Substitutions in a nanobody directed at an HPt domain

The target was an HPt (histidine phosphotransfer) domain-containing protein from Rhodobacterales, possibly a single domain of a longer chain.

Target sequence: MHSETVRLDPDKLSELYEQLGEAGAEDVVCRAIEEMAVRLTHCERLWRQNDMMNLRKSARSLIAMAEQIGMTALANIARDVTVAIDAEDAPAVAAILFRLMRVGERSLTAVWDQQDMTI

The site lay mainly on two helical stretches that mixed charged and nonpolar side chains, and the binder was a nanobody of 126 residues.

Starting nanobody: EVQLVESGGGVVQPGGSLRLSCAASGFEFENAAMYWYRQAAGIERELIASIYSDTIRLYVKSVKGRFTISRDNSENTMYLQMNSLRAEDTGLYYCAKVDYSFDSDTDPLSRDITYWGQGTLVTVSS

Predicted structure:
Amino acid sequence: MHSETVRLDPDKLSELYEQLGEAGAEDVVCRAIEEMAVRLTHCERLWRQNDMMNLRKSARSLIAMAEQIGMTALANIARDVTVAIDAEDAPAVAAILFRLMRVGERSLTAVWDQQDMTI
Amino acid sequence: EVQLVESGGGVVQPGGSLRLSCAASGFEFENAAMYWYRQAAGIERELIASIYSDTIRLYVKSVKGRFTISRDNSENTMYLQMNSLRAEDTGLYYCAKVDYSFDSDTDPLSRDITYWGQGTLVTVSS
């Protein structure tokens, strides 16, 4: 089975480093990872509650954050959630949400481990 | 009222193990994002592990592979299993909960109040 792990865009990371220095960029990345972990969990909760309107809003927030730190594949999956909701395709929403959670977990873990959270 | 109470700290030799507990009340524990921090003398409090939903758990590099964060929703208790302890692991260990605001639109997630326990002391010495 092929893994959909997504890594940070090196160019985005370099831009953060140049603007904020090493400690500042690491702080931004850590906070972004935390927020994404919380929002992924929130998306799953909203889906279980059948709250498609707020799920769509939360997925849009994930798109913005994932793009900000260069997680393009995760952003695309979050976008696919919004498209499936707009199409009123409940089986597609469920399938894409499951993929979002798995790719999200793997992407967050990979980025977290790569950053070393310390110098 | 949110309350967090840590326990399980103590004195242990290098290479030893301890299991910390964080008993929680006053909120819906199952879906809460929760954290372990530690504070060594003269250093600011540092995050060491986090647990979000069922499967998302993150560790700083210095503890990855040695520490395991977990929780038991039926007991409203979070745990930190610490193995292969080293002298640099000495410090006061805190559990924490952060409230997050989810606005209905596109507003950024904001951290509201952070709740802390009183801490439990871990001393690793020969």
């Amino acid at each position: 089975m092929h893994s959909e792990t997504v890594r940070l865009d090196p160019d985005k990371l370099s831009e953060l480093y140049e603007q904020l220095g090493e400690a500042g960029a690491e702080d931004v990345v850590c906070r972004a990872i935390e927020e994404m972990a919380v929002r992924l969990t929130h998306c799953e909760r909203l889906w279980r509650q059948n709250d498609m309107m707020n799920l769509r809003k939360s997925a849009r927030s994930l798109i913005a954050m994932a793009e900000q730190i260069g997680m393009t594949a995760l952003a695309n999956i979050a976008r696919d959630v919004t498209v499936a909701i707009d199409a009123e395709d409940a089986p597609a929403v469920a399938a894409i949400l499951f993929r979002l959670m798995r790719v999200g977990e793997r992407s967050l873990t990979a980025v977290w481990d790569q950053q070393d959270m310390t110098i | 009222e949110v309350q967090l109470v840590e326990s399980g700290g103590g004195v242990v030799q290098p290479g030893g193990s301890l299991r910390l507990s964080c008993a929680a009340s006053g909120f819906e524990f199952e879906n809460a994002a929760m954290y372990w921090y530690r504070q060594a003398a003269g250093i600011e409090r540092e995050l060491i592990a986090s647990i979000y939903s069922d499967t998302i758990r993150l560790y700083v590099k210095s503890v990855k592979g040695r520490f395991t964060i977990s929780r038991d929703n039926s007991e409203n208790t979070m745990y930190l299993q610490m193995n292969s302890l080293r002298a640099e692991d000495t410090g006061l260990y805190y559990c924490a909960k952060v409230d997050y605001s989810f606005d209905s639109d596109t507003d950024p997630l904001s951290r509201d109040i952070t709740y802390w326990g009183q801490g439990t002391l871990v001393t690793v010495s020969s």

On the target, one stretch ran from Ile33 to Arg48 and the other from Glu105 to Asp113. Nanobody residues are numbered sequentially, not by an antibody scheme. All structures and effects described here were computed predictions, and real binding may differ.

1. Binder Ala33 in CDR1, which had no stable contact with the target, was changed to Trp. The substitution was expected to reduce affinity greatly, and the starting design remained the running best. The variant could not be placed on the target with confidence, so no new contacts could be assigned. Probably the bulky indole did not fit a space that had held only a methyl group.

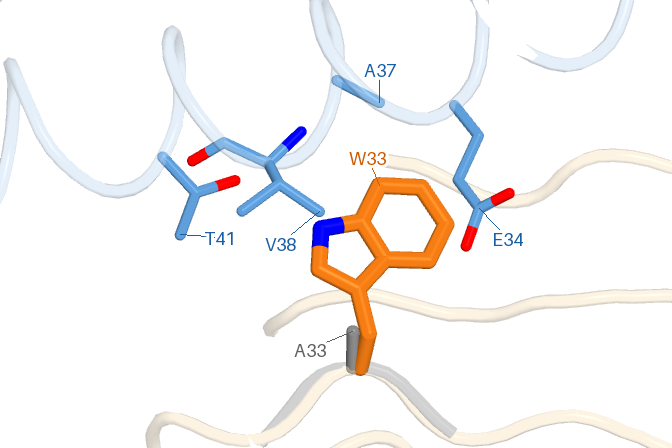
Ala33 to Trp, overlaid on the earlier pose, with the old side chain in gray, the new one in orange, and target Glu34, Ala37, Val38 and Thr41 in blue. Each close-up shows one of several predicted models, with close polar atoms joined by dashes; the discussion ignores those that don't recur across predictions.

2. Ser104 to Gly removed a CDR3 side chain that made no lasting contact with the target. Predicted affinity was essentially unchanged, and Ser stayed. Gly made no lasting contact either, although binder Phe102 now reached target Arg39. The serine hydroxyl seemed to contribute little.

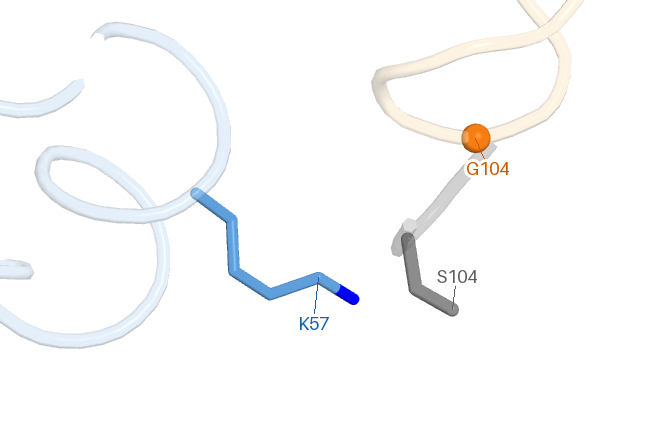
Ser104 to Gly, shown with target Lys57.

3. Binder Leu58 in CDR2, which rested against target Trp112, was replaced by Tyr. A large loss of affinity was expected, so Leu was retained. No reliable bound arrangement emerged for the variant. Aromatic rings often pair well, but here the longer, rigid phenol may have been unable to fit where the branched leucine met the indole.

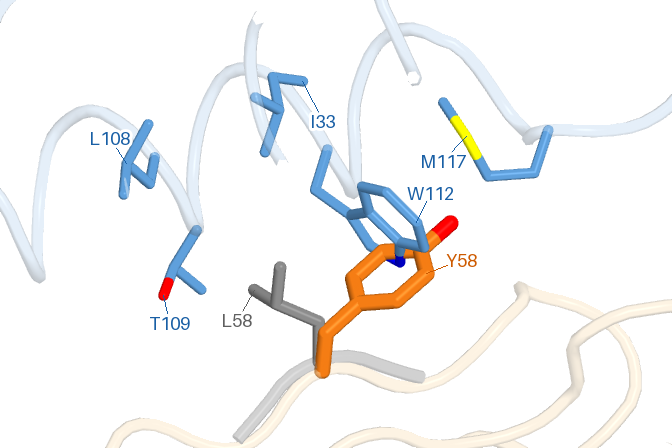
Leu58 to Tyr, overlaid on the earlier pose, with target Ile33, Leu108, Thr109, Trp112 and Met117.

4. Asn31 to Phe altered a CDR1 residue that only grazed target Arg45. This substitution was expected to enhance affinity, and the variant became the running best. The ring lay against target Thr41, Glu44, Arg45 and Arg48. Nearby, binder Glu28 met target Arg45 and binder Glu30 formed a salt bridge with target Arg48, while binder Tyr35 lost its hydrogen bond to target Glu34. The gain plausibly arose because the methylene groups of Glu and Arg and the flat guanidinium of Arg offer good surfaces for a ring, even in a charged patch.

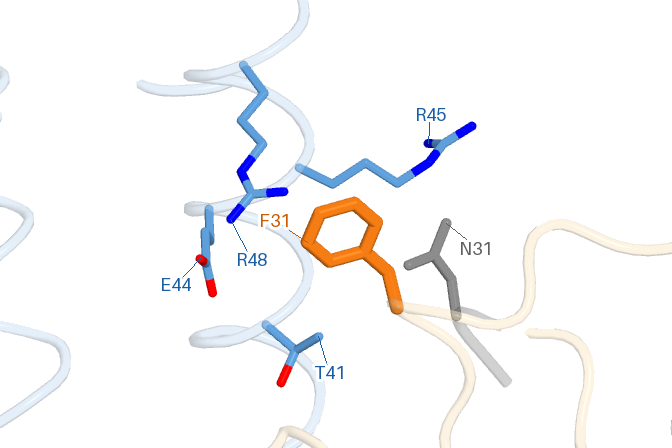
Asn31 to Phe, with target Thr41, Glu44, Arg45 and Arg48.

5. With Phe31 in place, binder Thr55 in CDR2, in marginal contact with target Glu105, was changed to Arg. Expected affinity stayed about level, and the substitution was not kept. Arg lay against the glutamate without forming a salt bridge, which suggested that bringing opposite charges close was not enough.

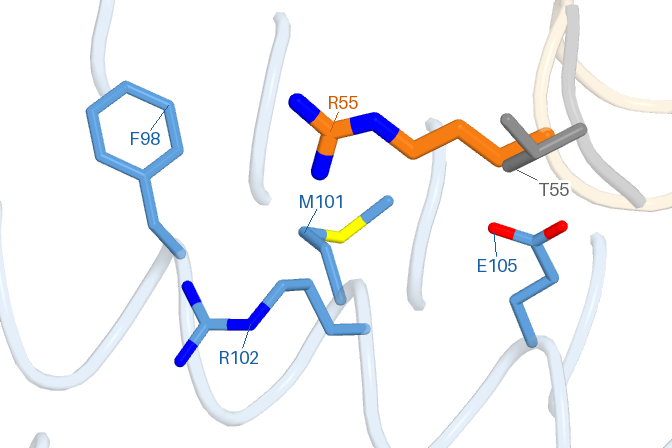
Thr55 to Arg, with target Phe98, Met101, Arg102 and Glu105.

6. Tyr100 to Leu exchanged the CDR3 ring that leaned on target Val38 for an aliphatic group. No appreciable change in affinity was predicted, and Tyr remained. Leu touched the same valine, so this nonpolar contact apparently did not require an aromatic ring.

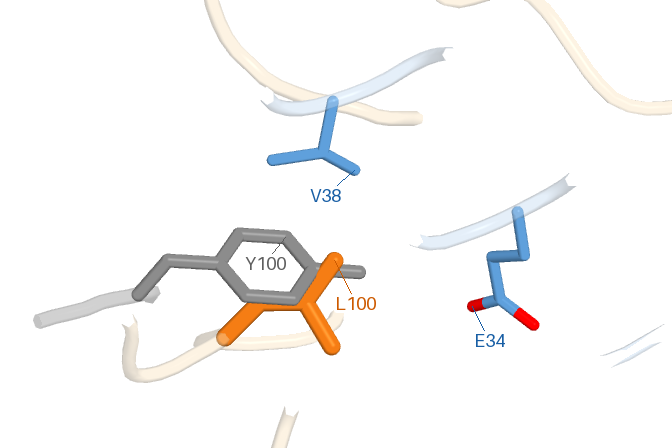
Tyr100 to Leu, beside target Glu34 and Val38.

7. Binder Leu109 in CDR3 was changed to Ile. The leucine had contacted target Glu35, Val38 and Arg39, with a backbone hydrogen bond to the glutamate. The two isomers were expected to bind about equally, leaving the running best as it was. Ile preserved all these interactions, which probably explained the tolerance, although binder Glu28 lost contact with target Arg45.

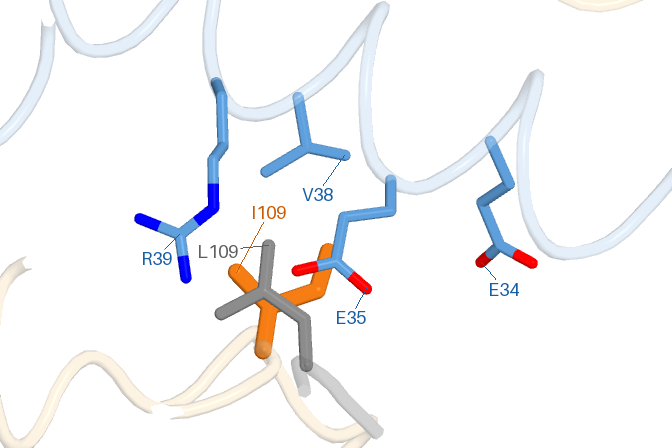
Leu109 to Ile, with target Glu34, Glu35, Val38 and Arg39.

8. The same Leu109, lying across target Glu35, Val38 and Arg39, was next replaced by His. Predicted affinity hardly moved, and Leu stayed. His kept only the contact with target Glu35, without the backbone hydrogen bond. Together with the previous round, this implied that the leucine's contacts were worth less than their extent suggested.

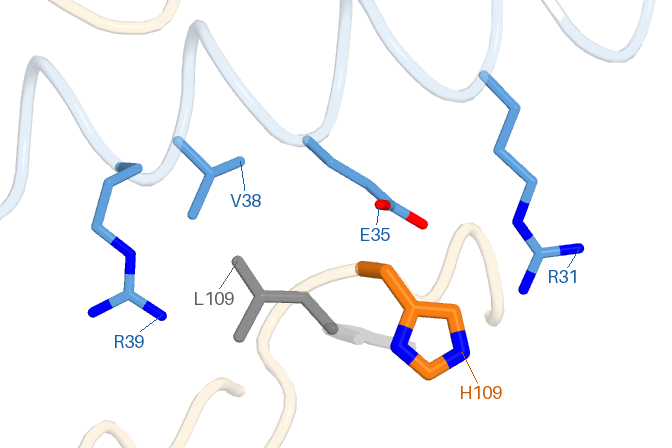
Leu109 to His, with target Arg31, Glu35, Val38 and Arg39.

9. Tyr52 to Phe removed the hydroxyl from a CDR2 residue that covered target Ala37 and Val38 and made a backbone hydrogen bond to target Thr41. The substitution was expected to leave affinity much the same and was not adopted. Phe retained those interactions and also touched target Glu34, so the hydroxyl appeared dispensable.

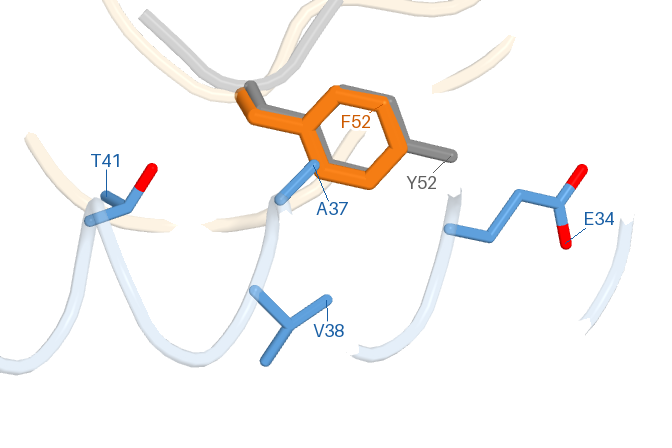
Tyr52 to Phe, with target Glu34, Ala37, Val38 and Thr41.

10. Binder Tyr100, still resting on target Val38, was enlarged to Trp. Affinity was expected to be comparable, and Tyr was kept. The indole reached both Glu34 and Val38 of the target, and binder Tyr35 and Tyr52 gained hydrogen bonds to that glutamate. Since Leu, Tyr and Trp fared alike, covering the valine may have been all this position usefully did.

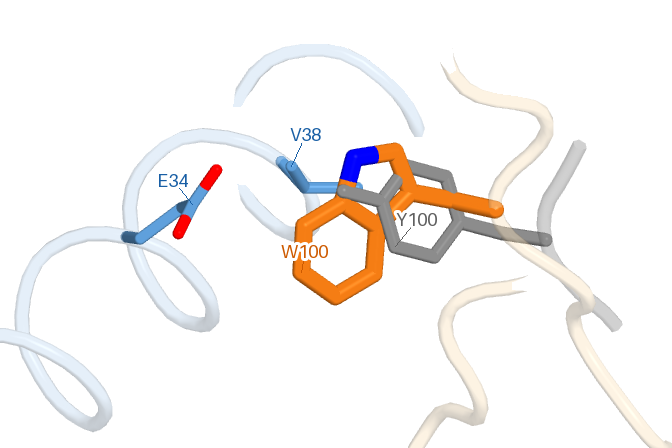
Tyr100 to Trp, beside target Glu34 and Val38.

11. Phe102 to His put a smaller, more polar ring where CDR3 met target Val38 and His42. Little effect on affinity was expected, and the running best stood. His only brushed target Arg39 and His42. Elsewhere, binder Lys61 gained a salt bridge to target Asp116, and binder Glu28 parted from target Arg45. The new ion pair may have offset the lost packing, or that packing may have mattered little.

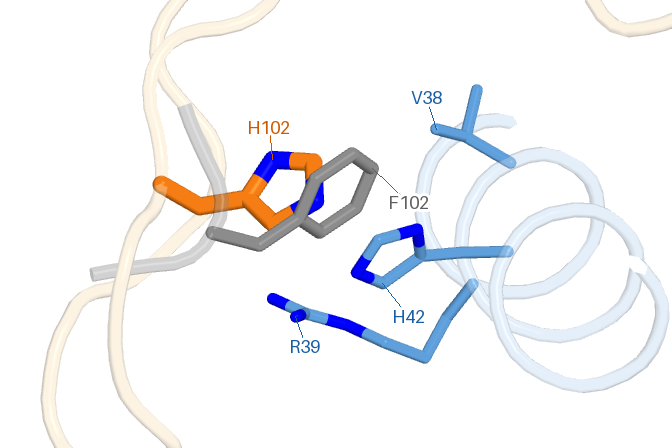
Phe102 to His, with target Val38, Arg39 and His42.

12. Binder Arg111 in CDR3, which formed a salt bridge with target Glu34, was shortened to Ser. The variant roughly matched the running best in expected affinity and was set aside. Ser had no persistent target contact. The bridge probably gave little net benefit, as often happens when both charges can be well solvated apart.

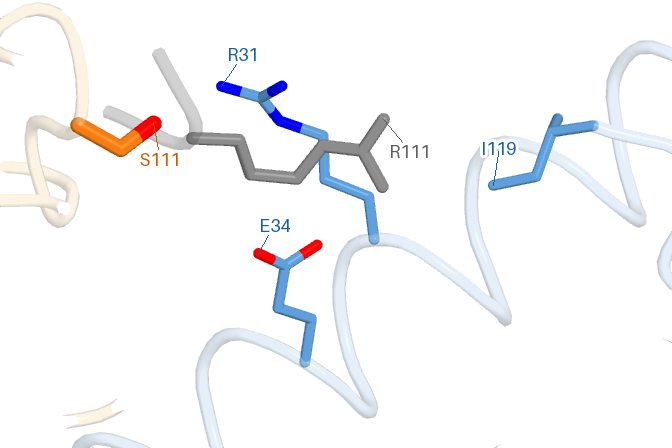
Arg111 to Ser, with target Arg31, Glu34 and Ile119.

13. Asp107 to Trp replaced a CDR3 residue joined to target Arg39 by a backbone hydrogen bond. This was expected neither to enhance nor to reduce affinity appreciably, and Asp stayed. Trp gave up that bond and settled against target Ala32, Met65 and Gln68, perhaps trading one modest interaction for another.

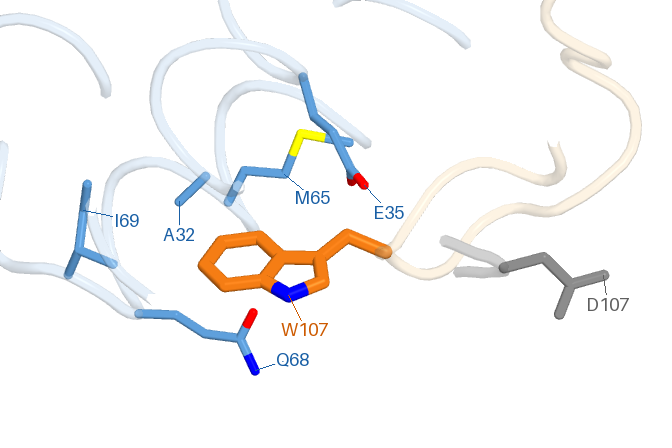
Asp107 to Trp, with the earlier binder overlaid on the new pose near target Ala32, Glu35, Met65, Gln68 and Ile69.

14. Binder Tyr59 in CDR2, linked to target Trp112 by a backbone hydrogen bond, was changed to Asn. The substitution was expected to reduce affinity and was discarded. The backbone bond survived, and binder Tyr35 regained its hydrogen bond to target Glu34, so the contacts did not explain the loss. The ring may have supported the nanobody's own local structure.

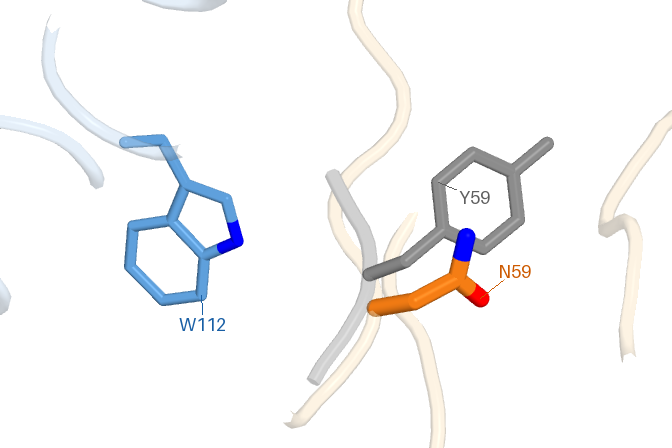
Tyr59 to Asn, shown with target Trp112.

15. Ser53 to Gly deleted a CDR2 side chain at a position that lightly touched target Thr41. Enhanced affinity was expected, and this variant, carrying Phe31 and Gly53, became the running best. Gly touched the threonine just as lightly, and binder Tyr52 lost its backbone hydrogen bond to it, so added contact was not the cause. Glycine may have eased crowding or allowed a more favorable backbone turn.

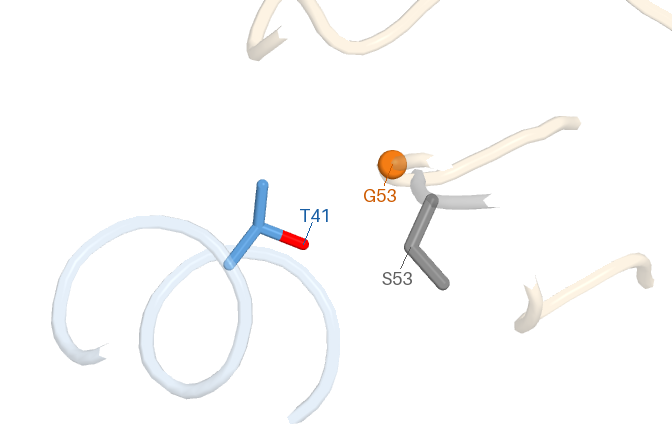
Ser53 to Gly, beside target Thr41.

16. The binder's new Gly53, in glancing contact with target Thr41, was then changed to Gln. This was expected to reduce affinity, and Gly was retained. Gln pressed against target Thr41 and hydrogen-bonded to target Glu44. Binder Thr55 and Asp107 also gained contacts, but binder Glu28 and Phe102 lost theirs with target Arg45 and Arg39, respectively. With Gly favored over both Ser and Gln, a side chain here seemed to cost more in fit than it returned in contacts.

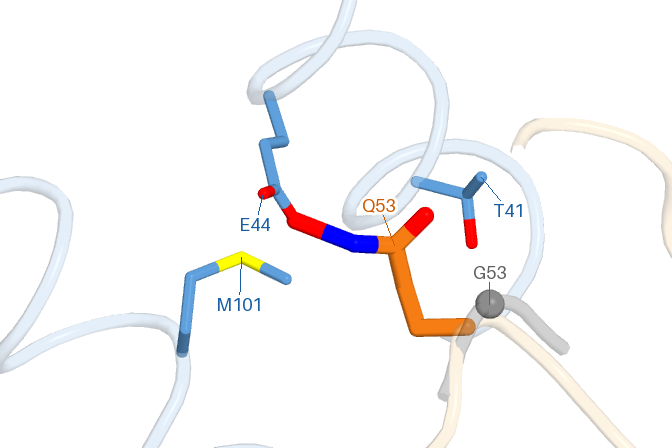
Gly53 to Gln, with target Thr41, Glu44 and Met101.

17. Binder Asp105 in CDR3, which had no stable target contact in the running best, was changed to Asn. Expected affinity was about the same, and Asp remained. Asn also found no regular partner, suggesting that the negative charge mattered little.

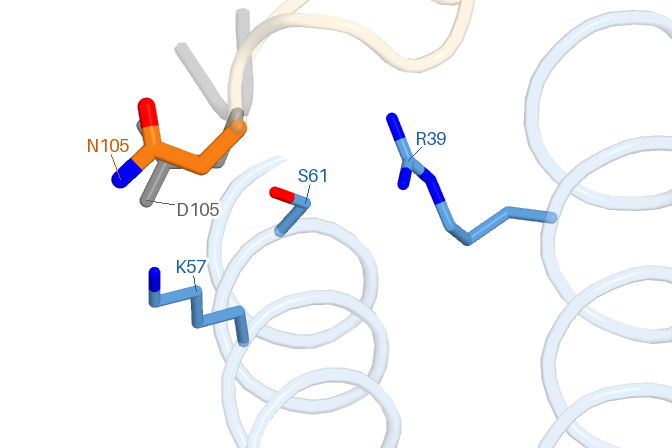
Asp105 to Asn, with target Arg39, Lys57 and Ser61.

18. Asp105 to Glu lengthened the same unengaged binder side chain while keeping its charge. No clear shift in affinity was predicted, and the substitution was not carried forward. Glu reached target Lys57 and made a backbone hydrogen bond with target Ser61, while binder Phe102 lost contact with target Arg39. These peripheral contacts apparently brought no net gain.

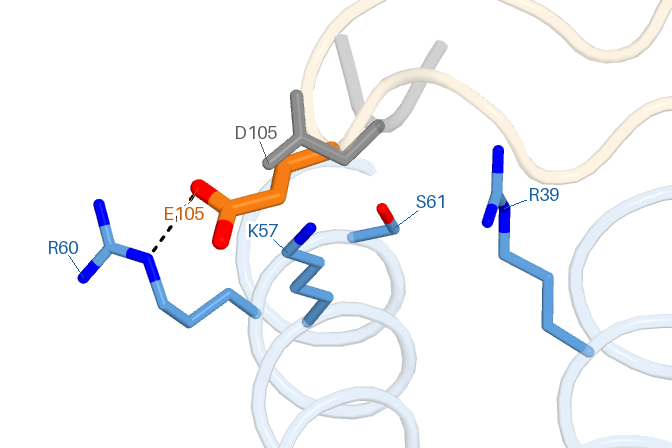
Asp105 to Glu, with target Arg39, Lys57, Arg60 and Ser61.

The best design overall was that of round 15, combining Asn31 to Phe with Ser53 to Gly. Together, the substitutions were expected to enhance affinity greatly over the starting nanobody, and the interface was predicted with confidence.

Final nanobody: EVQLVESGGGVVQPGGSLRLSCAASGFEFEFAAMYWYRQAAGIERELIASIYGDTIRLYVKSVKGRFTISRDNSENTMYLQMNSLRAEDTGLYYCAKVDYSFDSDTDPLSRDITYWGQGTLVTVSS

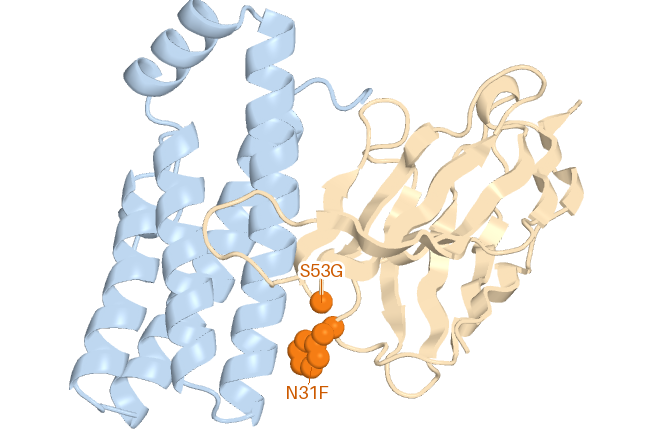
The final complex, with the target in pale blue, the nanobody in pale orange, and the substituted positions Phe31 and Gly53 as orange spheres.

The predictions favored a binder with Phe at position 31, lying against target Thr41, Glu44, Arg45 and Arg48, and with binder Glu28 and Glu30 paired to the two arginines. In CDR2 they favored Gly at 53, Leu at 58 against target Trp112, and Tyr at 59. A ring at binder position 52, either Tyr or Phe, covered target Ala37 and Val38. Binder Ile56 met target Ala37, Leu40 and Glu105, and binder Lys64 formed a salt bridge with target Asp113, although neither position was varied.

CDR3 gathered Tyr100, Phe102 and Leu109 around target Val38 and paired Arg111 with target Glu34, but it tolerated every single substitution tried, and added contacts there brought no predicted benefit. The binder residues to avoid, by these predictions, were above all Trp at 33 and Tyr at 58, followed by Asn at 59 and Ser or Gln in place of Gly at 53.